# Fitting a helical minibinder to a cupin surface

The surface this binder covers belongs to a cupin type-2 domain-containing protein and consists of a long loop and the strands beside it. Glutamates sit at one end of the loop, while histidines, a proline and a phenylalanine sit toward the other. The strands bring arginines within reach.

The target sequence: MDRDAFVSALRAEGFTEFVLVTREPGELDTHTHPFEAKALILAGEIHIRAEGAERVYRPGDTFHLAANAPHTERYGAQGVQYLVARR

The starting design, a 92-residue minibinder: MSERARRVLALIERFREAVRNNEVEKRKDVLEEIARRLPGGEFALYVGYLRKALEEIKRLAREGGSASAFGSARNAAIDALDMLDWLVRKSQ

This is the structural model for those sequences.
């Protein structure tokens, strides 16, 4: 999915704010966020483990995390950059 | 957006830069000002996470750590700052 299509779709869904996030190689142990997040991967990769499953997201992929969902994050050797909408 | 919110968001950004530049001890005054301006509630939770991440950075500097361990600790600090940023904006 390209960036313009992603932004357009999420605006239509009611998201109003988009933030660029950059993470360096490494990880984040199990945690939660108080917001729902939908993101488009722009560079690098991110591995997310939630609900007993791990998925890998690469440029052009999207991920969705419900508010308060427990998860871990692990980033590739080049880290990750993604555009995220939160509500 | 209120002037108070603008001021604290600017402090959050300054400290995010400090984390990325490995200058957290030099900018501890910025951290303390963030904590002072965001007392209690959900803010206290994420200020706590931020302090925990900074203690881990300090521990790694003292005891030695891998690049990945430092990166993980910095990522945790940045995540906490992102949560604070979101909470400030949501409260407007």
């Amino acid at each position: 999915m390209d960036r313009d299509a992603f932004v357009s779709a999420l605006r239509a869904e009611g998201f109003t704010e988009f933030v660029l996030v950059t993470r360096e190689p490494g990880e984040l142990d199990t945690h939660t966020h108080p917001f729902e997040a939908k993101a488009l991967i722009l560079a690098g990769e991110i591995h997310i483990r939630a609900e007993g499953a791990e998925r890998v997201y690469r440029p052009g992929d999207t991920f969705h995390l419900a508010a308060n969902a427990p998860h871990t994050e692990r980033y590739g050797a080049q880290g990750v950059q993604y555009l995220v909408a939160r509500r | 957006m209120s002037e108070r919110a603008r001021r604290v968001l600017a402090l959050i950004e300054r400290f995010r830069e400090a984390v990325r530049n490995n200058e957290v001890e030099k900018r501890k005054d910025v951290l303390e000002e963030i904590a002072r301006r965001l007392p209690g509630g959900e803010f206290a939770l994420y200020v706590g996470y931020l302090r925990k991440a900074l203690e881990e950075i300090k521990r790694l500097a003292r005891e030695g750590g891998s690049a990945s361990a430092f990166g993980s600790a910095r990522n945790a600090a940045i995540d906490a700052l992102d949560m604070l940023d979101w909470l400030v904006r949501k409260s407007q």

All structures and effects here come from computer prediction, and none has been measured. Each step makes one or two substitutions in the working design, meaning the best variant so far, and is judged against it.

## The histidine and proline end of the loop

Binder D79, on helix 4, forms a salt bridge with target R23, rests on L28 and hydrogen-bonds to H33. Binder E42, in a loop, grazes target P34. With E42A and D79H together, does predicted binding go up, go down or stay flat?

Down, so the starting design stays. A42 has no steady contact, and H79 lies against target L28 and H31 without the aspartate's salt bridge or hydrogen bond. Histidine may suit this spot poorly, but the step cannot separate the two substitutions.

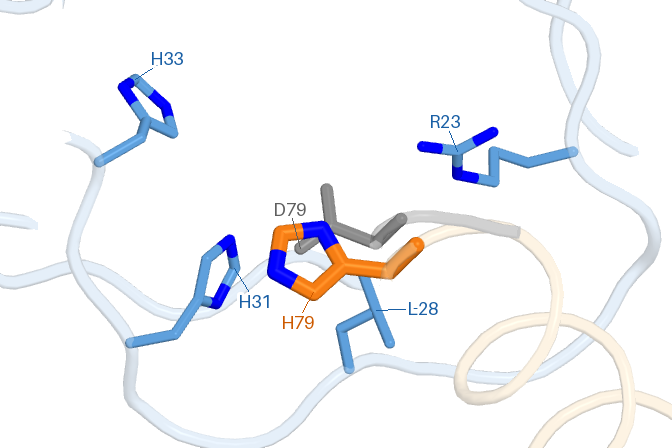
D79H, with the old side chain in gray, the new one in orange, and target R23, L28, H31 and H33 in blue. In every panel, a dashed line is a polar contact in that particular model; only those that persist from model to model count as bonds in the text.

Farther along helix 4, binder W86 covers target P34, F35 and R86. Is the W86F variant expected to bind more strongly or more weakly?

Neither; it is about equal, and tryptophan stays. F86 meets the same partners plus target R87, which suggests that a smaller aromatic ring can cover this patch.

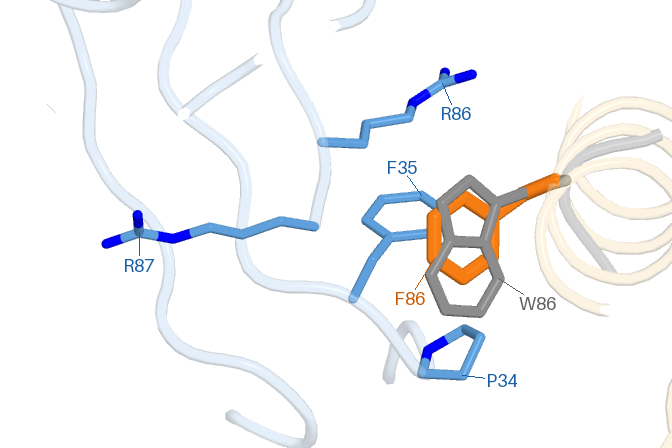
W86F beside target P34, F35, R86 and R87.

## The acidic end of the loop and the interface rim

Binder S72, early in helix 4, leans on target E27 and hydrogen-bonds to its backbone. Should you keep or toss S72E?

Toss it, because modelled binding worsens. E72 touches target G26 and E27 but loses the hydrogen bond and brings its negative charge close to that of E27. Both changes plausibly hurt.

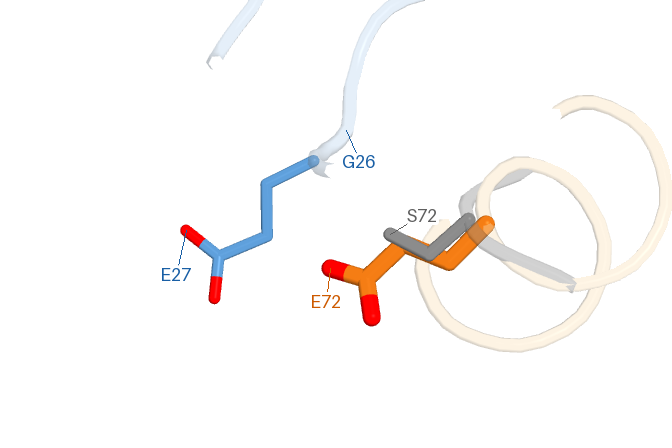
S72E next to target G26 and E27.

Back in the binder's loop, E42 only brushes target P34. Does E42Q reduce the predicted affinity?

No, it leaves it about as is, and the substitution is set aside. Q42 skims target P34 and N68, while contacts elsewhere are both gained and lost. The charge at this rim position seems to matter little.

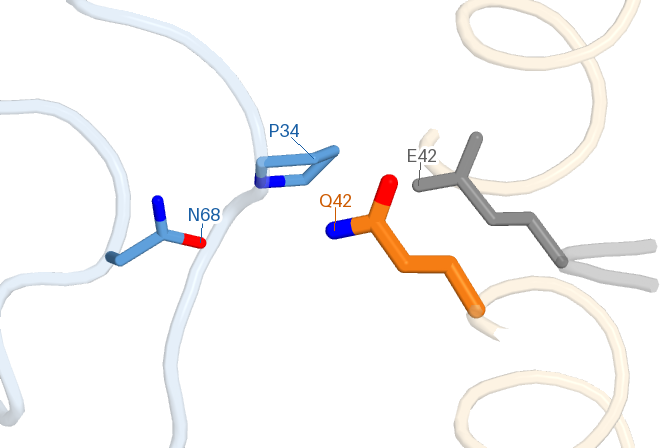
E42Q near target P34 and N68.

Binder R27, on helix 2, has no steady target contact, and G71, on helix 4, hardly reaches target E24 and P25. What do R27K and G71S do to the computed affinity?

They leave it much the same, and neither is carried forward. K27 stays out of the interface, while S71 touches and hydrogen-bonds to target E24. Binder R74 stops pressing on that glutamate, so one contact may simply replace another.

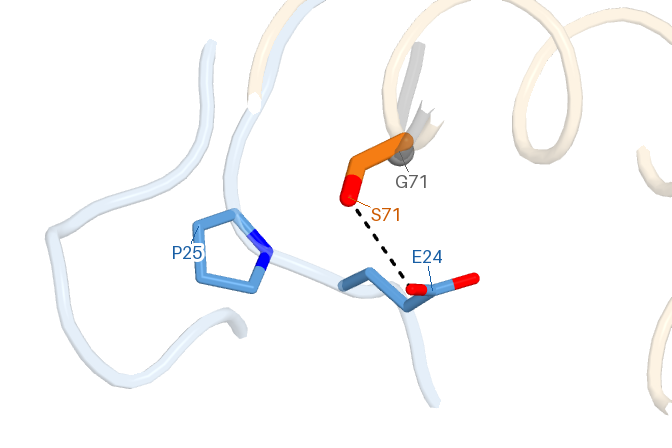
G71S with target E24 and P25.

Binder S68, also on helix 4, sits at the fringe of target P25 and G26. Does S68R lose or gain affinity relative to the working design?

It is predicted to gain, and this variant becomes the working design. R68 lies against target G26 and hydrogen-bonds to its backbone, and binder W86 now reaches target R87. The longer side chain probably spans a gap that serine leaves open.

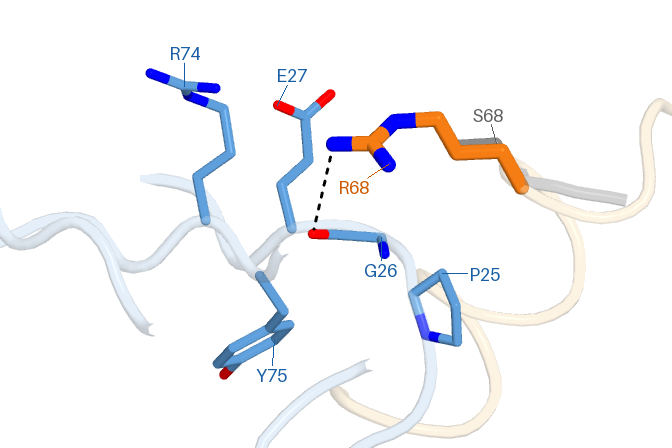
S68R among target P25, G26, E27, R74 and Y75.

## The face of helix 4 and positions away from the target

Binder G71 grazes target E24 and P25. Binder D79 engages target R23, L28 and H33, and now also sits near the like charge of target E73. With G71T and D79L, is modelled binding up, down or flat?

Flat, and the working design is unchanged. T71 rests on target E24 and L79 on H31. Binder D79's salt bridge is gone, as is binder R74's, but binder Y46 gains hydrogen bonds to target T32 and binder Y49 meets H31. These gains may offset the losses. At least in this pairing, position 79 can do without an acid.

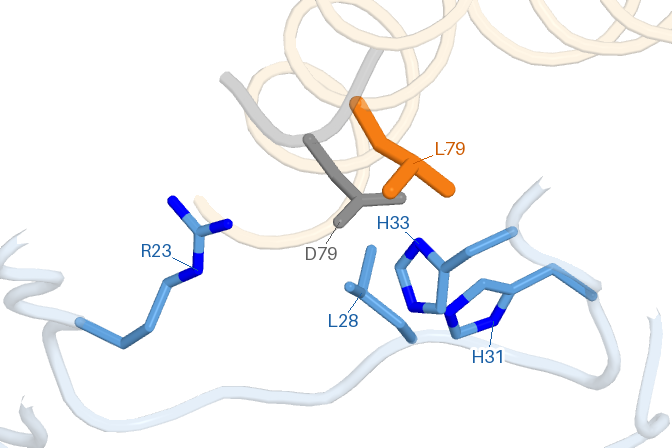
D79L facing target R23, L28, H31 and H33.

Binder R4 lies on helix 1 and makes no lasting contact with the target. Which word fits the predicted binding of R4F, stronger or weaker?

Neither, as it comes out about equal, and R4 remains. F4 has no steady target contact either, which likely explains why so large a chemical change goes unnoticed.

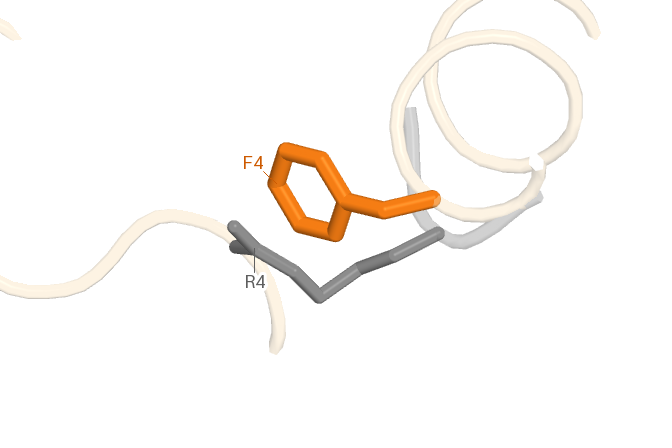
R4F, with no target residue close enough to be drawn.

Binder N75, on helix 4, nestles against target R23 and Y75 and hydrogen-bonds to the backbone of target E24. Is N75R one to keep or to toss?

Toss it, for predicted binding is far worse. The variant cannot be placed on the target with confidence, so its contacts are unknown. One possible reason is that a long, positive side chain is unwelcome beside target R23, where the neutral amide fits.

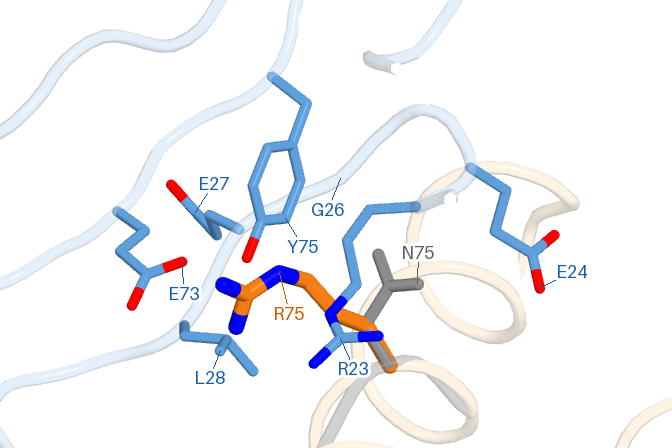
N75R laid onto the earlier design's pose, among target residues including R23, E24, L28 and Y75.

With R68 in place, binder W86 spans target P34, F35, R86 and R87. Does W86F reduce the expected affinity in this setting?

No, it leaves it about where it is, and W86 is retained. Phenylalanine touches the same target residues, again suggesting that either ring serves.

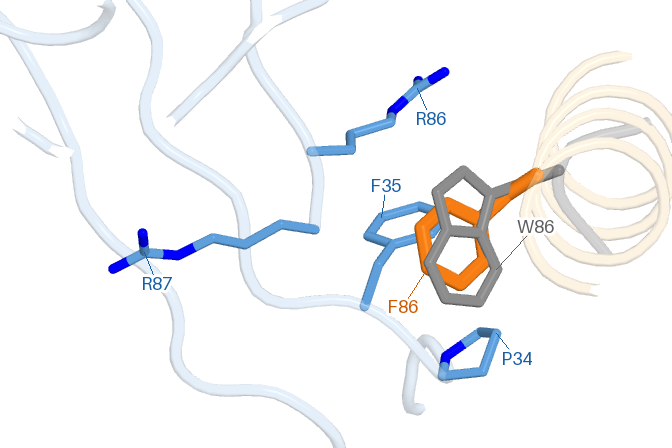
W86F against target P34, F35, R86 and R87.

Binder L54, on helix 3, has no steady target partner, and I78, on helix 4, just brushes target R23. What do L54A and I78Y do to the predicted affinity?

They raise it, and both enter the working design. A54 still has no partner, and Y78 only skims target R23 and E24. Binder N75 now presses on E24, while binder R68 loses its hydrogen bond to target G26. These contacts do not clearly explain the gain, and neither substitution can take the credit alone.

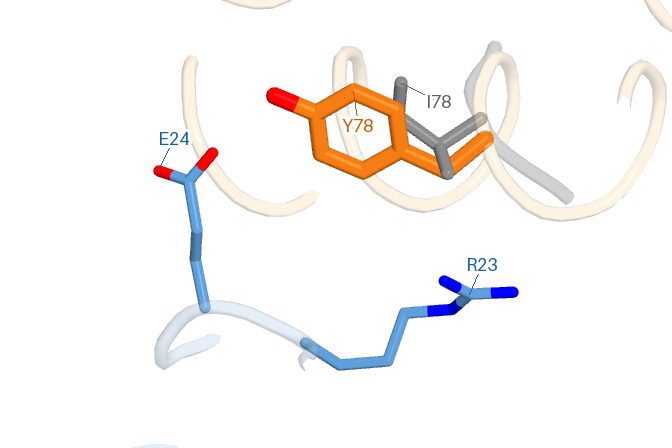
I78Y near target R23 and E24.

In this new working design, binder R4 is still outside the interface. Does R4F now lose or gain computed affinity?

It shows no real gain or loss and is left out. As before, F4 finds no steady partner on the target, so the position appears to have little bearing on the interface.

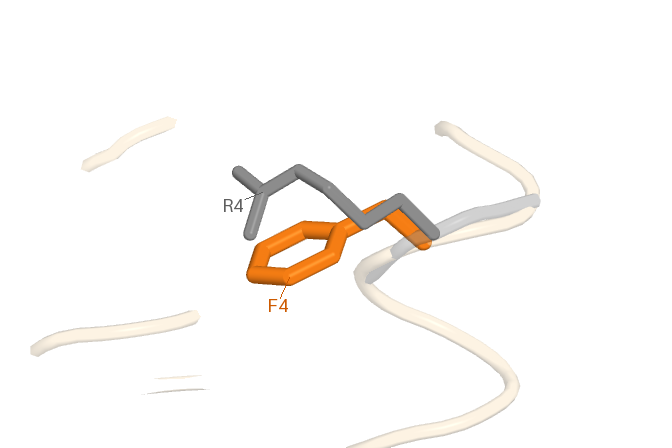
R4F on the binder, with no target residue near enough to show.

## Along the backbone of the acidic stretch

Binder R68 now rests on target G26 without a hydrogen bond. Would you expect R68H to make modelled binding stronger or weaker?

It does neither, and arginine stays. H68 also rests on G26, which suggests that reaching this glycine matters more than arginine's particular charge or hydrogen bonding.

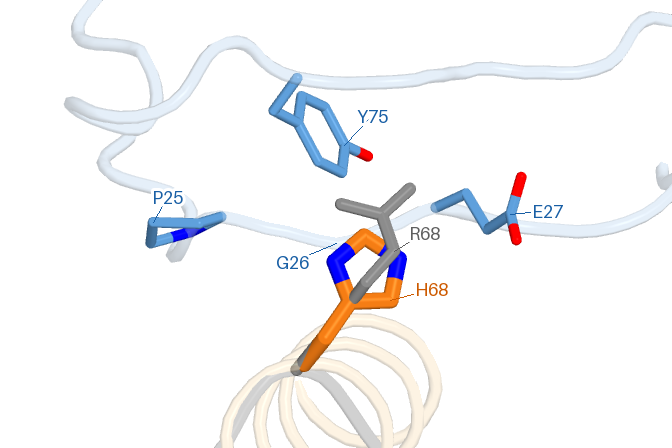
R68H beside target P25, G26, E27 and Y75.

Binder R74 lies against target E24 and forms a salt bridge with it. Binder N75 hydrogen-bonds to that residue's backbone and touches target R23, E24, L28 and Y75. Do you keep or toss the pair R74Y and N75D?

Toss it, since predicted binding worsens sharply. No reliable placement emerges from which to read new contacts. Removing a positive partner of target E24 while adding a negative charge nearby is a plausible cause, though each substitution's share is unknown.

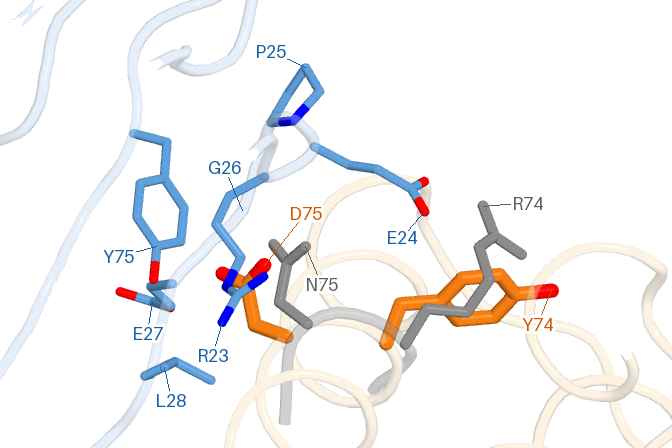
R74Y and N75D laid onto the earlier design's pose, near target residues including R23, E24, L28 and Y75.

Binder R68 contacts target G26, and binder S72 hydrogen-bonds to the backbone of target E27. What happens to the expected affinity with R68S and S72T?

It falls, and both are dropped. S68 only grazes target P25 and G26, whereas T72 keeps the hydrogen bond and leans on E27. Since S68R helped on its own, reversing it probably contributes, but a cost from threonine cannot be excluded.

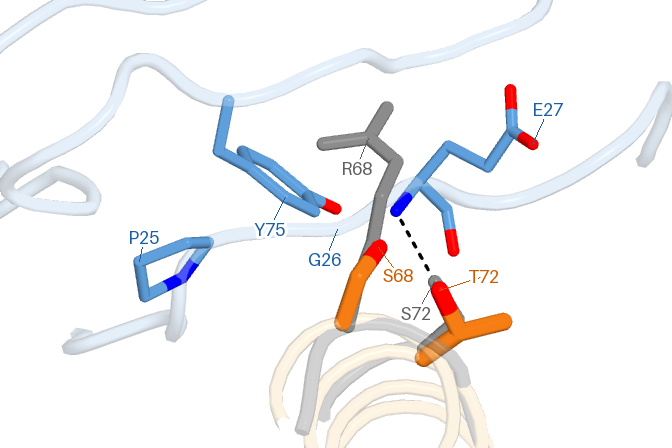
R68S and S72T with target P25, G26, E27 and Y75.

Binder G71 hardly meets target E24 and P25, while binder N75 sits among target R23, E24, L28 and Y75, bonded to the E24 backbone. Does the variant with G71A and N75Y lose or gain predicted affinity?

Neither, so the working design stands. A71 makes as little contact as glycine. The binder's new tyrosine keeps the backbone hydrogen bond and rests on target R23 and Y75. Salt bridges to target R23 and E24 disappear, while binder Y46 gains a hydrogen bond to target T32. Position 75 apparently accepts bulk, so size alone is unlikely to explain the N75R result.

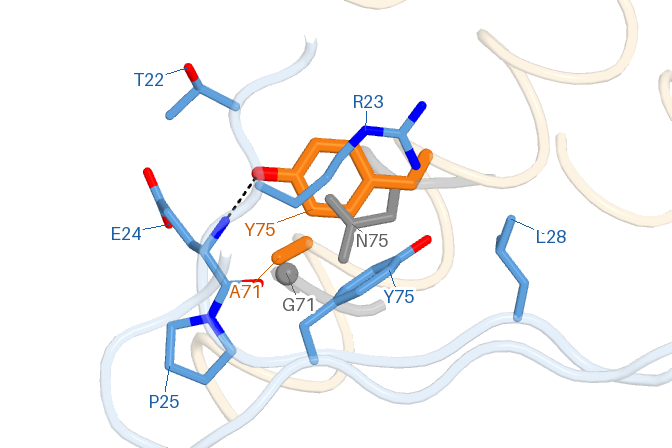
G71A and N75Y among target T22, R23, E24, P25, L28 and Y75.

Binder S72 holds the backbone of target E27 by a hydrogen bond, and binder Y78 skims target R23 and E24. Do S72D and Y78F send computed binding up or down, or leave it flat?

Down, and neither is adopted. D72 keeps the hydrogen bond and F78 skims the same residues, so the contacts offer no explanation. An acid near target E27 may be unfavorable, as S72E suggests, but losing the tyrosine hydroxyl could also count.

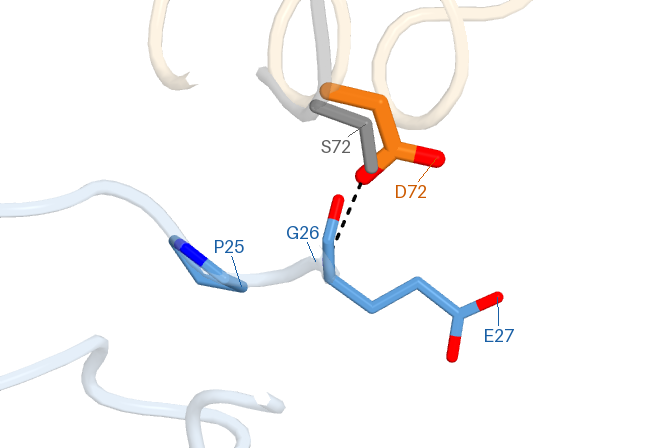
S72D next to target P25, G26 and E27.

Binder S72 and N75 hydrogen-bond to the target backbone at E27 and E24 respectively, with N75 also touching target R23, L28 and Y75. Is predicted binding stronger or weaker with S72H and N75E?

Much weaker, and the pair is discarded. H72 touches and hydrogen-bonds to target E27. E75 forms a salt bridge with target R23 and a hydrogen bond to target Y75, but it sits near the negative charge of E24. Both backbone bonds vanish, and binder R68 leaves target G26. The new polar contacts seem unable to repay those losses and the repulsion.

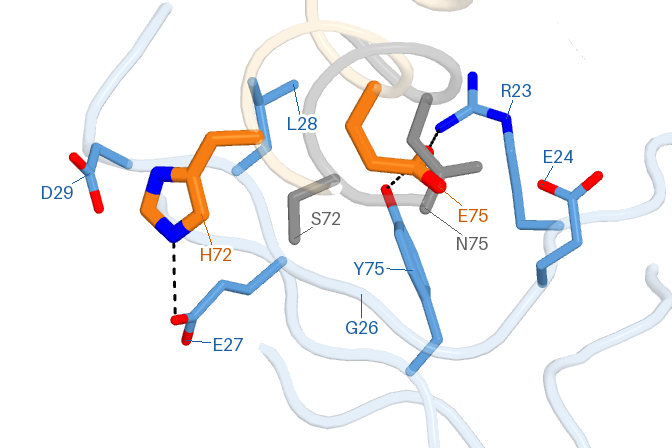
S72H and N75E among target residues including R23, E24, E27, L28 and Y75.

## The patch around target P34

Binder M83, on helix 4, lies across target H33, P34 and F35. Going by predicted binding, do you keep or toss M83S?

Keep it, because the prediction improves, and S83 joins the working design. The serine touches only target P34, but binder Y46, on helix 3, now hydrogen-bonds to target T32 and rests on H33. A smaller side chain may let helix 3 settle against the loop.

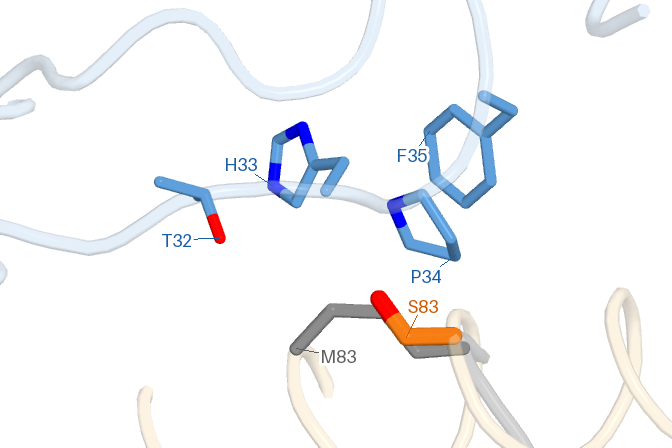
M83S beside target T32, H33, P34 and F35.

## The whole interface

The best design overall carries L54A, S68R, I78Y and M83S. It ranks far above the start in predicted binding, and its interface is modelled with confidence.

Its sequence: MSERARRVLALIERFREAVRNNEVEKRKDVLEEIARRLPGGEFALYVGYLRKAAEEIKRLAREGGSARAFGSARNAAYDALDSLDWLVRKSQ

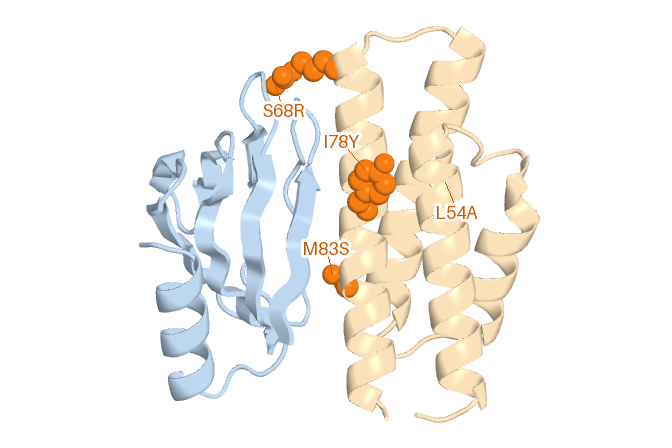
The whole final complex, with the target in pale blue, the binder in pale orange and side chains that differ from the start as orange spheres.

At the acidic end of the loop, the predictions favor neutral side chains that hydrogen-bond to the target backbone: binder S72 to target E27, and binder N75 to target E24. Tyrosine is tolerated at binder position 75 alongside G71A. Position 68 does best with enough reach to meet target G26, as arginine and histidine have.

Along helix 4, binder R74 pairs with target E24, and binder D82 with target R23 and R86, though neither is tested alone. Binder D79 hydrogen-bonds to target H31 and H33, but leucine can replace it when paired with G71T. Binder A54 and Y78 are favored together, for unclear reasons.

Around target P34, the predictions favor an aromatic ring at binder position 86 and the small serine over methionine at 83. Binder L87 also touches the proline, while binder Y46 and Y49 engage the target loop from H31 to P34.

The predictions argue against an acid at binder position 72 and, most strongly, against a charge of either sign at 75, since every variant carrying one there fares far worse.